Substitutions in an antibody Fv against a bacterial molybdopterin synthase sulfur carrier subunit

Target sequence, whose residues carry no prefix: MSIHVKLFAAFREIVGTGELDFPTEQARTVGELWGRLLARHPDLNAHVPSAAVNRMYAPLDQPLRAGDEVAFLPPVSGG

Starting Fv, numbered sequentially along the heavy (H:) and light (L:) chains: VH: EVQLVESGAEVKKPGSSVKVSCMASGGSIRRYFISWVRQAPGQGLEWMGGIFPFIGTTNYAQKFQGRVTITADASTSTVYMELSSLRSEDTAVYYCAREVDLSPSPSGSPSLGVWGQGTTVTVSS VL: QSALTQPASLSGSPGQSITISCSGSSSDLGDDNYVSWYQQHPGKAPKLIIYDDSKRPSGVSDRLSGSKSGTTASLTISGLQAEDEADYYCSSFALGNRYVFGGGTKLTVL

Computed backbone of the complex, before any changes:
């Protein structure tokens, strides 16, 4: 069972792919999923991401289920 | 080598709270899930919960939900576990543990590779 | 009450092999779960000895081996020595970003 992760811009470059599958048992929420990616890809450490679940903007405490698509984007520059 | 150093032993009365600290030396804990695991005298290991220190996201075992609070100060590489409404059954050794480094492996499963030496908490009237 | 089931105690003679079993539900110890094993000597913190079902950390003897089949994991210790006398815990990383532990096995070397 897996979460479908999409990575954009600098995140895609850091991880080396724009898509990966992530095991559902390792992350209950968007925030936990990011924590797991950070553990595997230290260079993500510089950023707090924007996230979407199934193409809808999602907070870090958003619950995840098997088959969900989670997109992470770098934060926009401040205004 | 990272080492986890826990705060000293505590003697507490029923109904009070305890806060145990766990500080990393020789490395950062920022990108690792840090767990708390306890062991009552003569008993097995029991996972209490953990935290991703950078983002502050926590997960608590159902048994401890509402009584345990895990926090982190990533700038000092320290994690705290606070257990409230203490009972005699909470007498145990409390360990912090850091997950093994999974980078760059995409397929590895989490496991607890680095352990503190344990903090004895005794709850007695 | 442990999510994973282990025998409470086992014994063996020096030089023999023993196997410690660990079983659980498909959600705690199934195809999507990986098993770890921890060794704990009296008065000491647990030490990781097996991860990802069968891998050994650096410094862990090749006399210790792990395997998993279905919802059962096994730790085998060959060539038993006095230093192997300890408590052994299986663990898995279960669905929902949580650890579960077996109840532990006290191994005595006679």
């Amino acid at each position: 069972m897996s979460i479908h992760v999409k990575l954009f811009a600098a995140f895609r470059e850091i991880v080396g792919t724009g898509e990966l599958d992530f095991p559902t048992e390792q992350a209950r929420t968007v925030g936990e999923l990011w924590g797991r990616l950070l553990a595997r890809h230290p260079d993500l450490n510089a950023h707090v991401p924007s996230a979407a679940v199934n193409r809808m903007y999602a907070p870090l405490d958003q619950p995840l289920r098997a088959g969900d698509e989670v997109a992470f984007l770098p934060p926009v520059s401040g205004g | 080598e990272v080492q986890l150093v826990e705060s000293g032993a505590e003697v507490k009365k029923p109904g009070s709270s305890v806060k145990v600290s766990c500080m990393a030396s020789g490395g950062s804990i920022r990108r690792y899930f840090i767990s708390w695991v306890r062991q009552a005298p003569g008993q097995g290991l029991e996972w209490m919960g953990g935290i991703f220190p950078f983002i502050g996201t926590t997960n608590y075992a159902q048994k401890f939900q509402g009584r345990v609070t895990i926090t982190a100060d990533a700038s000092t590489s320290t994690v705290y576990m606070e257990l409230s409404s203490l009972r005699s059954e909470d007498t145990a050794v409390y360990y912090c543990a850091r997950e093994v480094d999974l980078s760059p492996s995409p397929s590895g499963s989490p496991s607890l590779g680095v352990w503190g030496q344990g903090t004895t908490v005794t709850v007695s009237s | 009450q442990s999510a994973l089931t282990q025998p409470a105690s086992l014994s063996g003679s020096p030089g023999q092999s023993i196997t410690i079993s660990c079983s659980g539900s498909s959600s705690d110890l199934g195809d999507d779960n990986y098993v770890s094993w921890y060794q704990q000597h009296p008065g000491k913190a647990p030490k990781l000895i097996i991860y990802d079902d069968s891998k050994r950390p650096s410094g862990v003897s090749d006399r210790l081996s792990g395997s998993k089949s279905g919802t059962t994991a096994s730790l085998t210790i060959s060539g038993l020595q006095a230093e192997d006398e300890a408590d052994y815990y299986c663990s898995s990383f279960a669905l929902g970003n949580r650890y579960v532990f077996g109840g532990g096995t006290k191994l005595t070397v006679l």

Nothing here was measured, and every structure and outcome is a computed prediction.

1. Tried L:L95S; predicted binding to the target rose. L:Leu95 in CDR-L3 had packed against Glu25, whereas serine only grazed it. A hydrophobic side chain is a mediocre neighbour for a carboxylate, so a small polar one may have suited the spot better. This variant became the parent sequence.

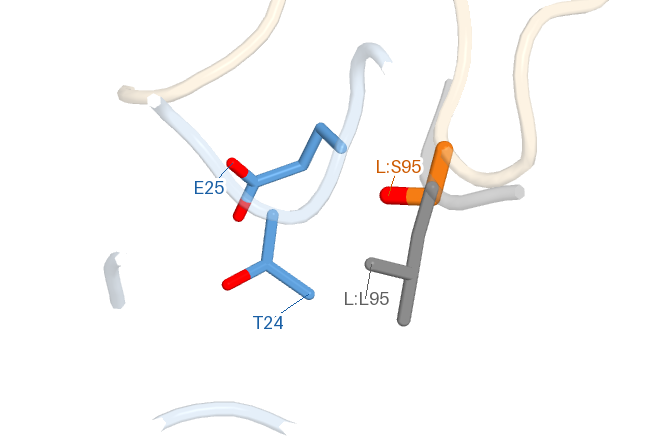
L:L95S beside target Thr24 and Glu25, with the old side chain gray, the new one orange and target residues blue. In every panel, a dashed line is a polar contact in that particular model; the discussion ignores those that don't recur across predictions.

2. Our model suggested that H:R31T severely hindered recognition of the target. H:Arg31 in CDR-H1 had lain against Leu38 and Pro42 and hydrogen-bonded to the Ala39 backbone. The variant could not be placed reliably on the target. Threonine was probably too short to supply either the packing or the bond.

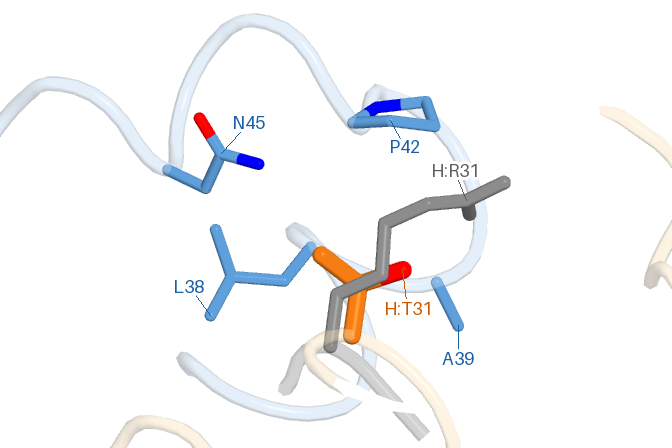
H:R31T with target Leu38, Ala39, Pro42 and Asn45.

3. Variant H:F52R behaved as a badly compromised binder in the prediction. H:Phe52 in CDR-H2 had covered Glu32, Gly35 and Arg36 on a target helix, and no dependable complex emerged with arginine. Glycine leaves a flat patch that a ring can rest on. Arginine likely fitted it poorly while bringing positive charge close to Arg36.

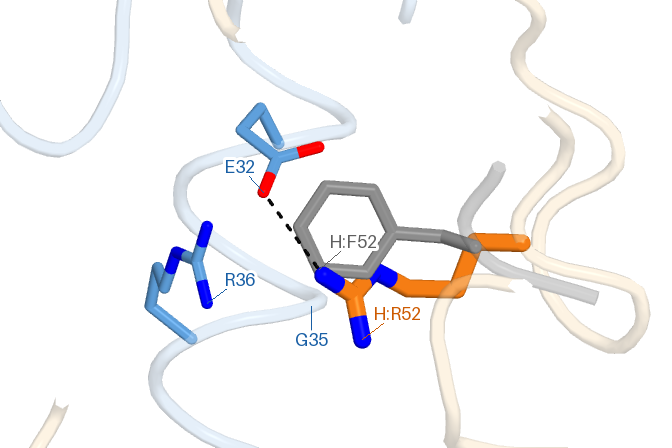
H:F52R with target Glu32, Gly35 and Arg36.

4. So here's the deal with L:F93Y: it was predicted to bind far worse. L:Phe93 in CDR-L3 had packed against Gln26 and Arg36, and tyrosine left the binding geometry uncertain. The only addition was a hydroxyl, which suggested little tolerance for extra length or polarity there.

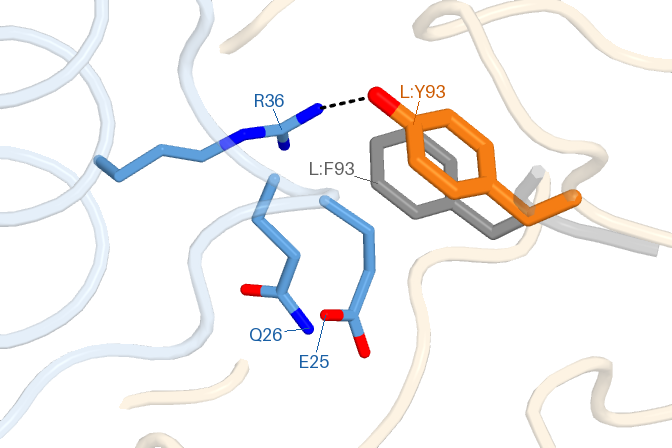
L:F93Y with target Glu25, Gln26 and Arg36.

5. Tried H:E99R; modelled binding dropped sharply. H:Glu99 in CDR-H3 had formed a salt bridge with Arg36, and the variant had no trustworthy placement. Reversing the charge presumably turned that attraction into repulsion.

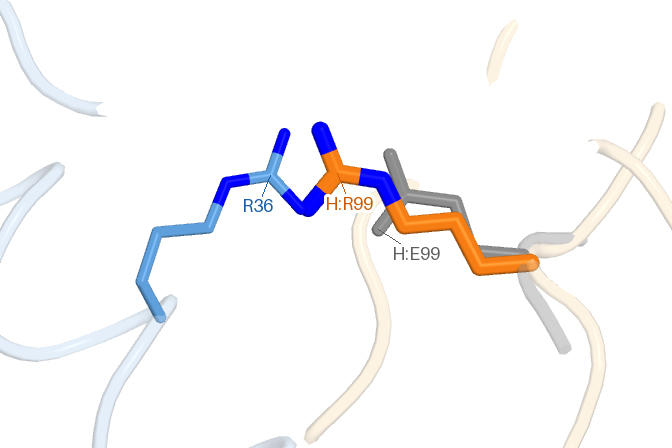
H:E99R laid onto the parent sequence's pose, with target Arg36.

6. Our model suggested that L:G96D greatly weakened recognition. L:Gly96 in CDR-L3 had only brushed Glu25 and Arg28, yet aspartate left the complex poorly defined. The new carboxylate may have repelled Glu25, or the loop may have needed a backbone shape that glycine adopts more easily.

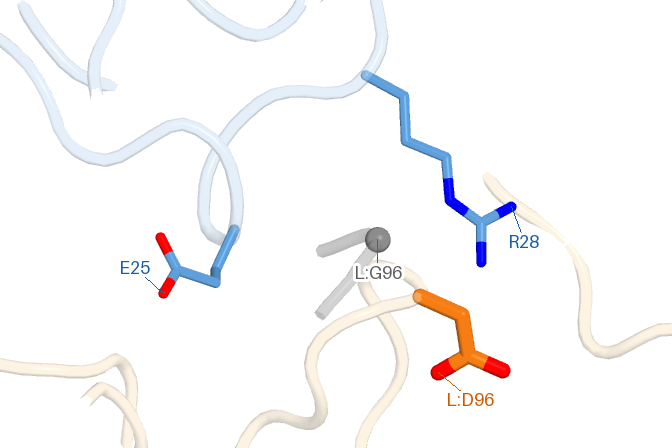
L:G96D with target Glu25 and Arg28.

7. Variant H:F52I was modelled as a much poorer binder. The phenylalanine had spanned Glu32, Gly35 and Arg36, while isoleucine, like arginine before it, gave no credible arrangement. Hydrophobicity alone was apparently insufficient, pointing to a need for a broad aromatic face against this helix.

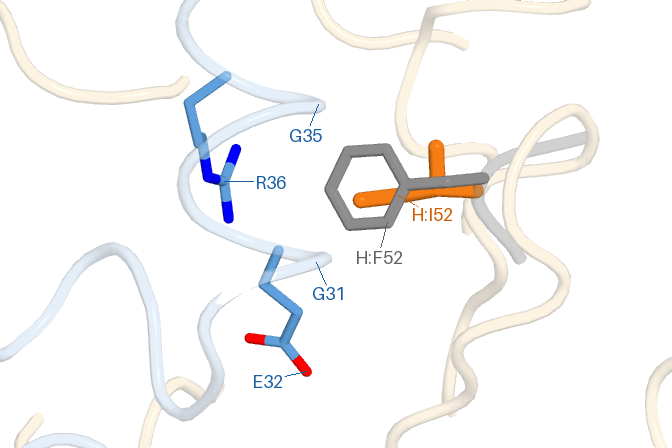
H:F52I with target Gly31, Glu32, Gly35 and Arg36.

8. Here's the deal with L:N97K: its expected binding was far weaker. L:Asn97 in CDR-L3 had made a backbone-to-backbone hydrogen bond with Glu25, packed against Glu32 and hydrogen-bonded to Arg36. Lysine yielded no reliable structure. Although acidic residues lay nearby, its side chain cannot accept a hydrogen bond from Arg36 and probably repelled it instead.

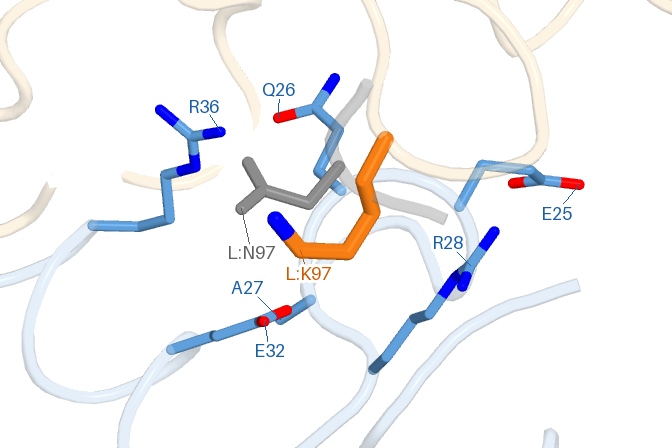
L:N97K with target Glu25, Gln26, Arg28, Glu32 and Arg36.

9. Tried L:F93I; binding rose, per the model. Where the ring had packed against Gln26 and Arg36, isoleucine made only glancing contact with them and with Glu25. Elsewhere, H:Ser103 gained packing on Pro42 and L:Asp32 a hydrogen bond to the Met1 backbone, while H:Ser105 lost its backbone bond to Arg40. Given the tyrosine result, this site may have been crowded, with a smaller nonpolar residue letting the loops settle. The substitution joined L:L95S in the parent sequence.

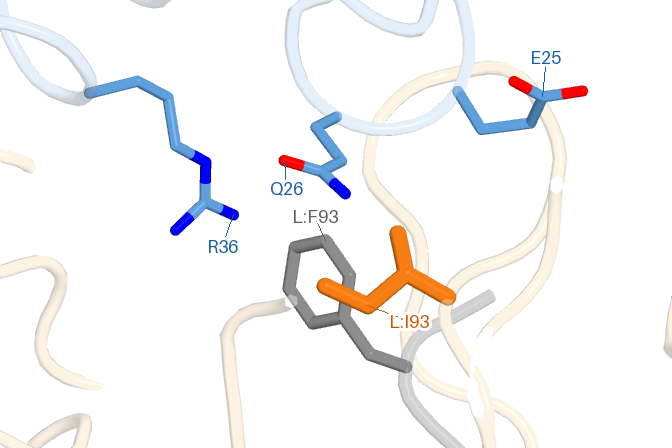
L:F93I with target Glu25, Gln26 and Arg36.

10. Our model suggested that H:S105D enhanced recognition. Neither serine nor aspartate held a lasting target contact at this CDR-H3 position, so direct contacts did not explain the gain. However, neighbouring H:Pro106 now packed on Arg40, H:Phe54 reached Trp34, and H:Arg30 hydrogen-bonded to the Asn45 backbone. A shift in the loop or longer-range attraction to the target's arginines could have contributed. It was carried forward.

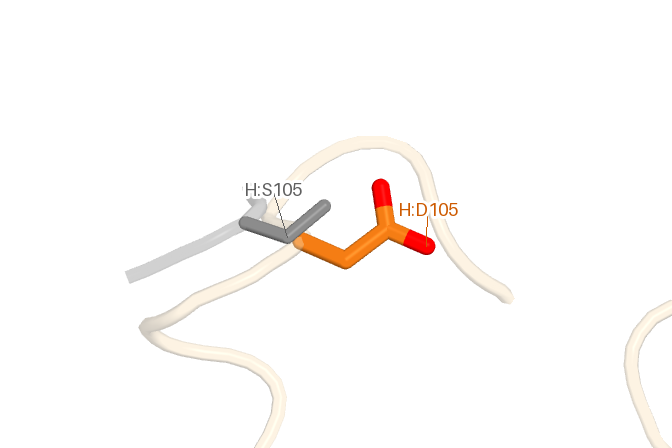
H:S105D, with no target residue near enough to be drawn.

11. Variant H:F52W behaved as an improved binder in the model. Tryptophan covered the same Glu32, Gly35 and Arg36 as phenylalanine had. In addition, H:Phe54 picked up Gly35, and H:Leu102 formed a backbone-to-backbone hydrogen bond with Ala39. The wider ring plausibly seated the Fv better on the helix, consistent with the losses from non-aromatic arginine and isoleucine. It entered the parent sequence.

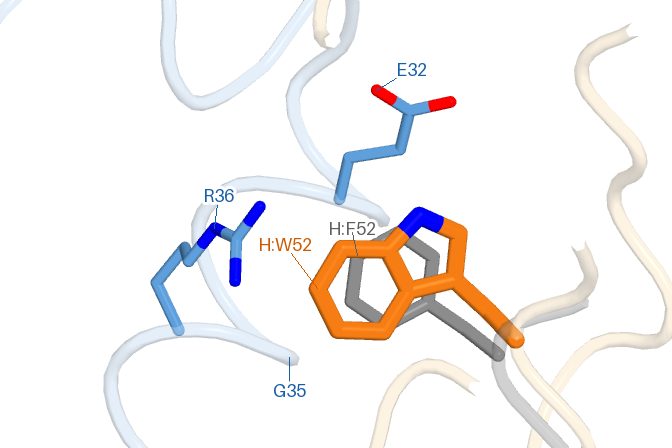
H:F52W with target Glu32, Gly35 and Arg36.

12. The deal with H:N59G was that predicted binding fell steeply. H:Asn59 in CDR-H2 had both hydrogen-bonded to and packed against Arg28, whereas glycine kept no consistent contact. H:Phe54 also lost Gly35, although L:Asn97 gained a hydrogen bond to Glu32. Leaving Arg28 without its side-chain partner was the likely cost.

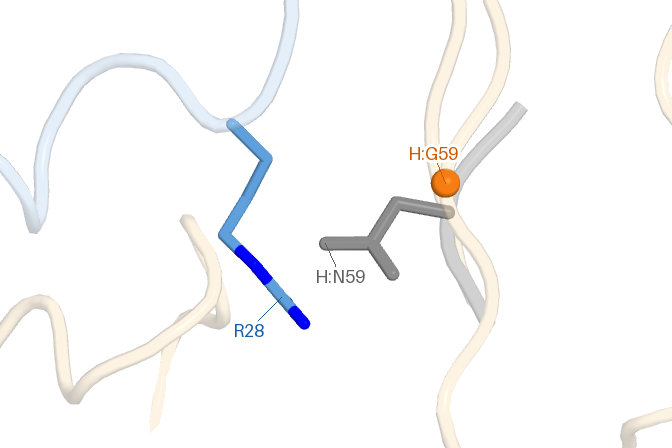
H:N59G with target Arg28.

13. Tried H:S111A; computed binding held about steady. This CDR-H3 position had no persistent contact with the target as either serine or alanine, so the hydroxyl seemed dispensable. The parent sequence stayed as it was.

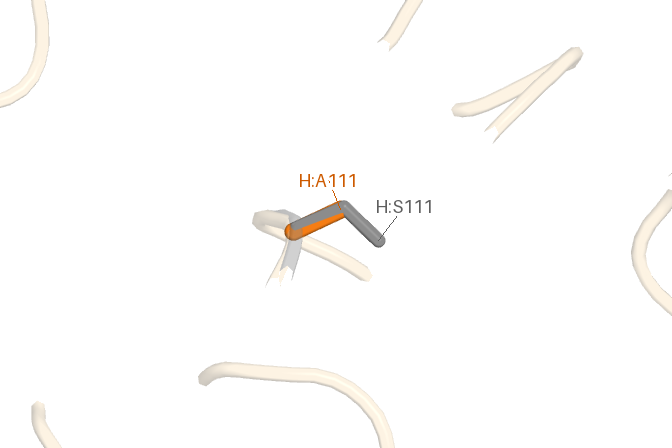
H:S111A, with no target residue within drawing range.

14. Our model suggested that H:N59W strongly hindered recognition. Tryptophan still packed on Arg28 and added both packing and a hydrogen bond with Glu32. However, asparagine's hydrogen bond to Arg28 was gone, and L:Asn97 no longer packed on Gln26. Glycine had forfeited the same bond, suggesting that a compact acceptor for Arg28 mattered more than added contact area.

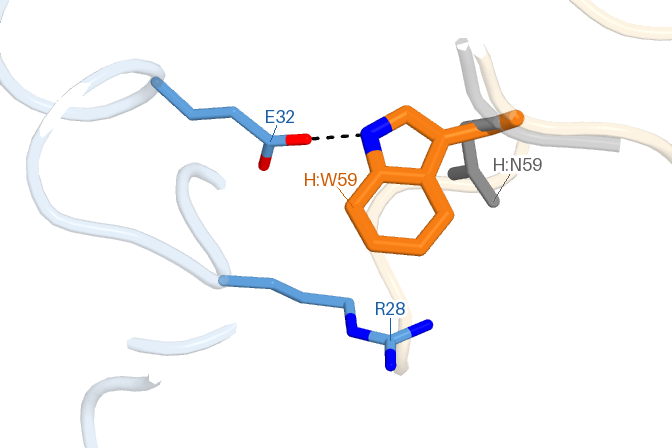
H:N59W with target Arg28 and Glu32.

15. Variant H:T57S was predicted to bind about as well as the parent sequence. H:Thr57 in CDR-H2 had only skimmed Arg28 and Glu32, while serine hydrogen-bonded to Glu32. Such a bond may do little more than replace one with water. The substitution was not kept.

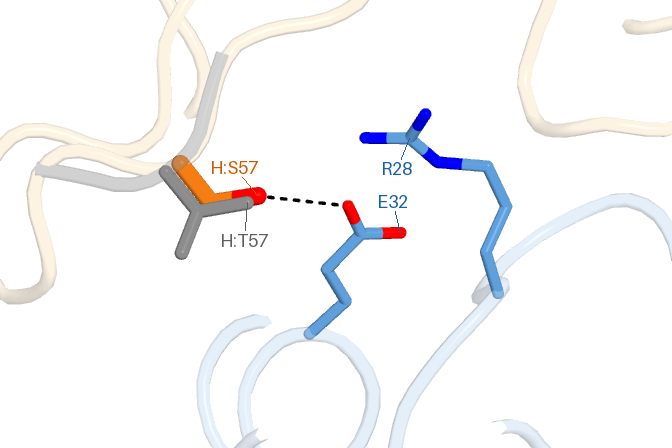
H:T57S with target Arg28 and Glu32.

16. So here's the deal with H:F54G: it bound much worse in the model. H:Phe54 in CDR-H2 had rested on Trp34, Gly35 and Leu38, and glycine made no sustained contact. H:Arg31 gained a hydrogen bond to the Ala39 backbone, which apparently could not make up for uncovering that hydrophobic patch.

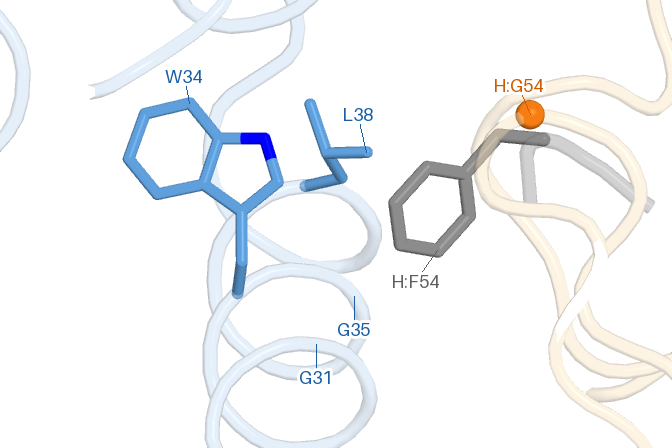
H:F54G with target Gly31, Trp34, Gly35 and Leu38.

The best design overall combined L:L95S, L:F93I, H:S105D and H:F52W. It was predicted to bind far better than the starting Fv, with a confidently modelled interface.

Final sequence: VH: EVQLVESGAEVKKPGSSVKVSCMASGGSIRRYFISWVRQAPGQGLEWMGGIWPFIGTTNYAQKFQGRVTITADASTSTVYMELSSLRSEDTAVYYCAREVDLSPDPSGSPSLGVWGQGTTVTVSS VL: QSALTQPASLSGSPGQSITISCSGSSSDLGDDNYVSWYQQHPGKAPKLIIYDDSKRPSGVSDRLSGSKSGTTASLTISGLQAEDEADYYCSSIASGNRYVFGGGTKLTVL

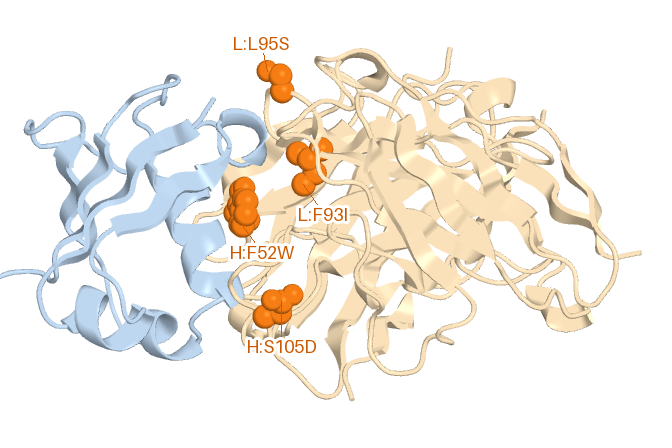
The whole final complex, with the target pale blue, the Fv pale orange and side chains that differ from the start as orange spheres.

For this target, the predictions favored aromatic cover of the helix around Gly35: H:Trp52 over Glu32, Gly35 and Arg36, and H:Phe54 over Trp34, Gly35 and Leu38. They favored a long side chain, H:Arg31, reaching Leu38 and Pro42. The target's arginines called for complementary partners, with acidic H:Glu99 and neutral H:Asn97's role played on the light chain by L:Asn97 at Arg36, and the compact amide of H:Asn59 at Arg28.

Near Glu25 and Gln26, modest side chains did best in the model, namely nonpolar L:Ile93, polar L:Ser95 and L:Gly96. H:Asp105 helped without a steady contact of its own, while H:Thr57 and H:Ser111 tolerated conservative changes. The predictions argued against positive charge facing Arg36, tyrosine in place of L:Ile93, aspartate in place of L:Gly96, shortening H:Arg31, removing either CDR-H2 ring, or trading the hydrogen bond to Arg28 for bulk.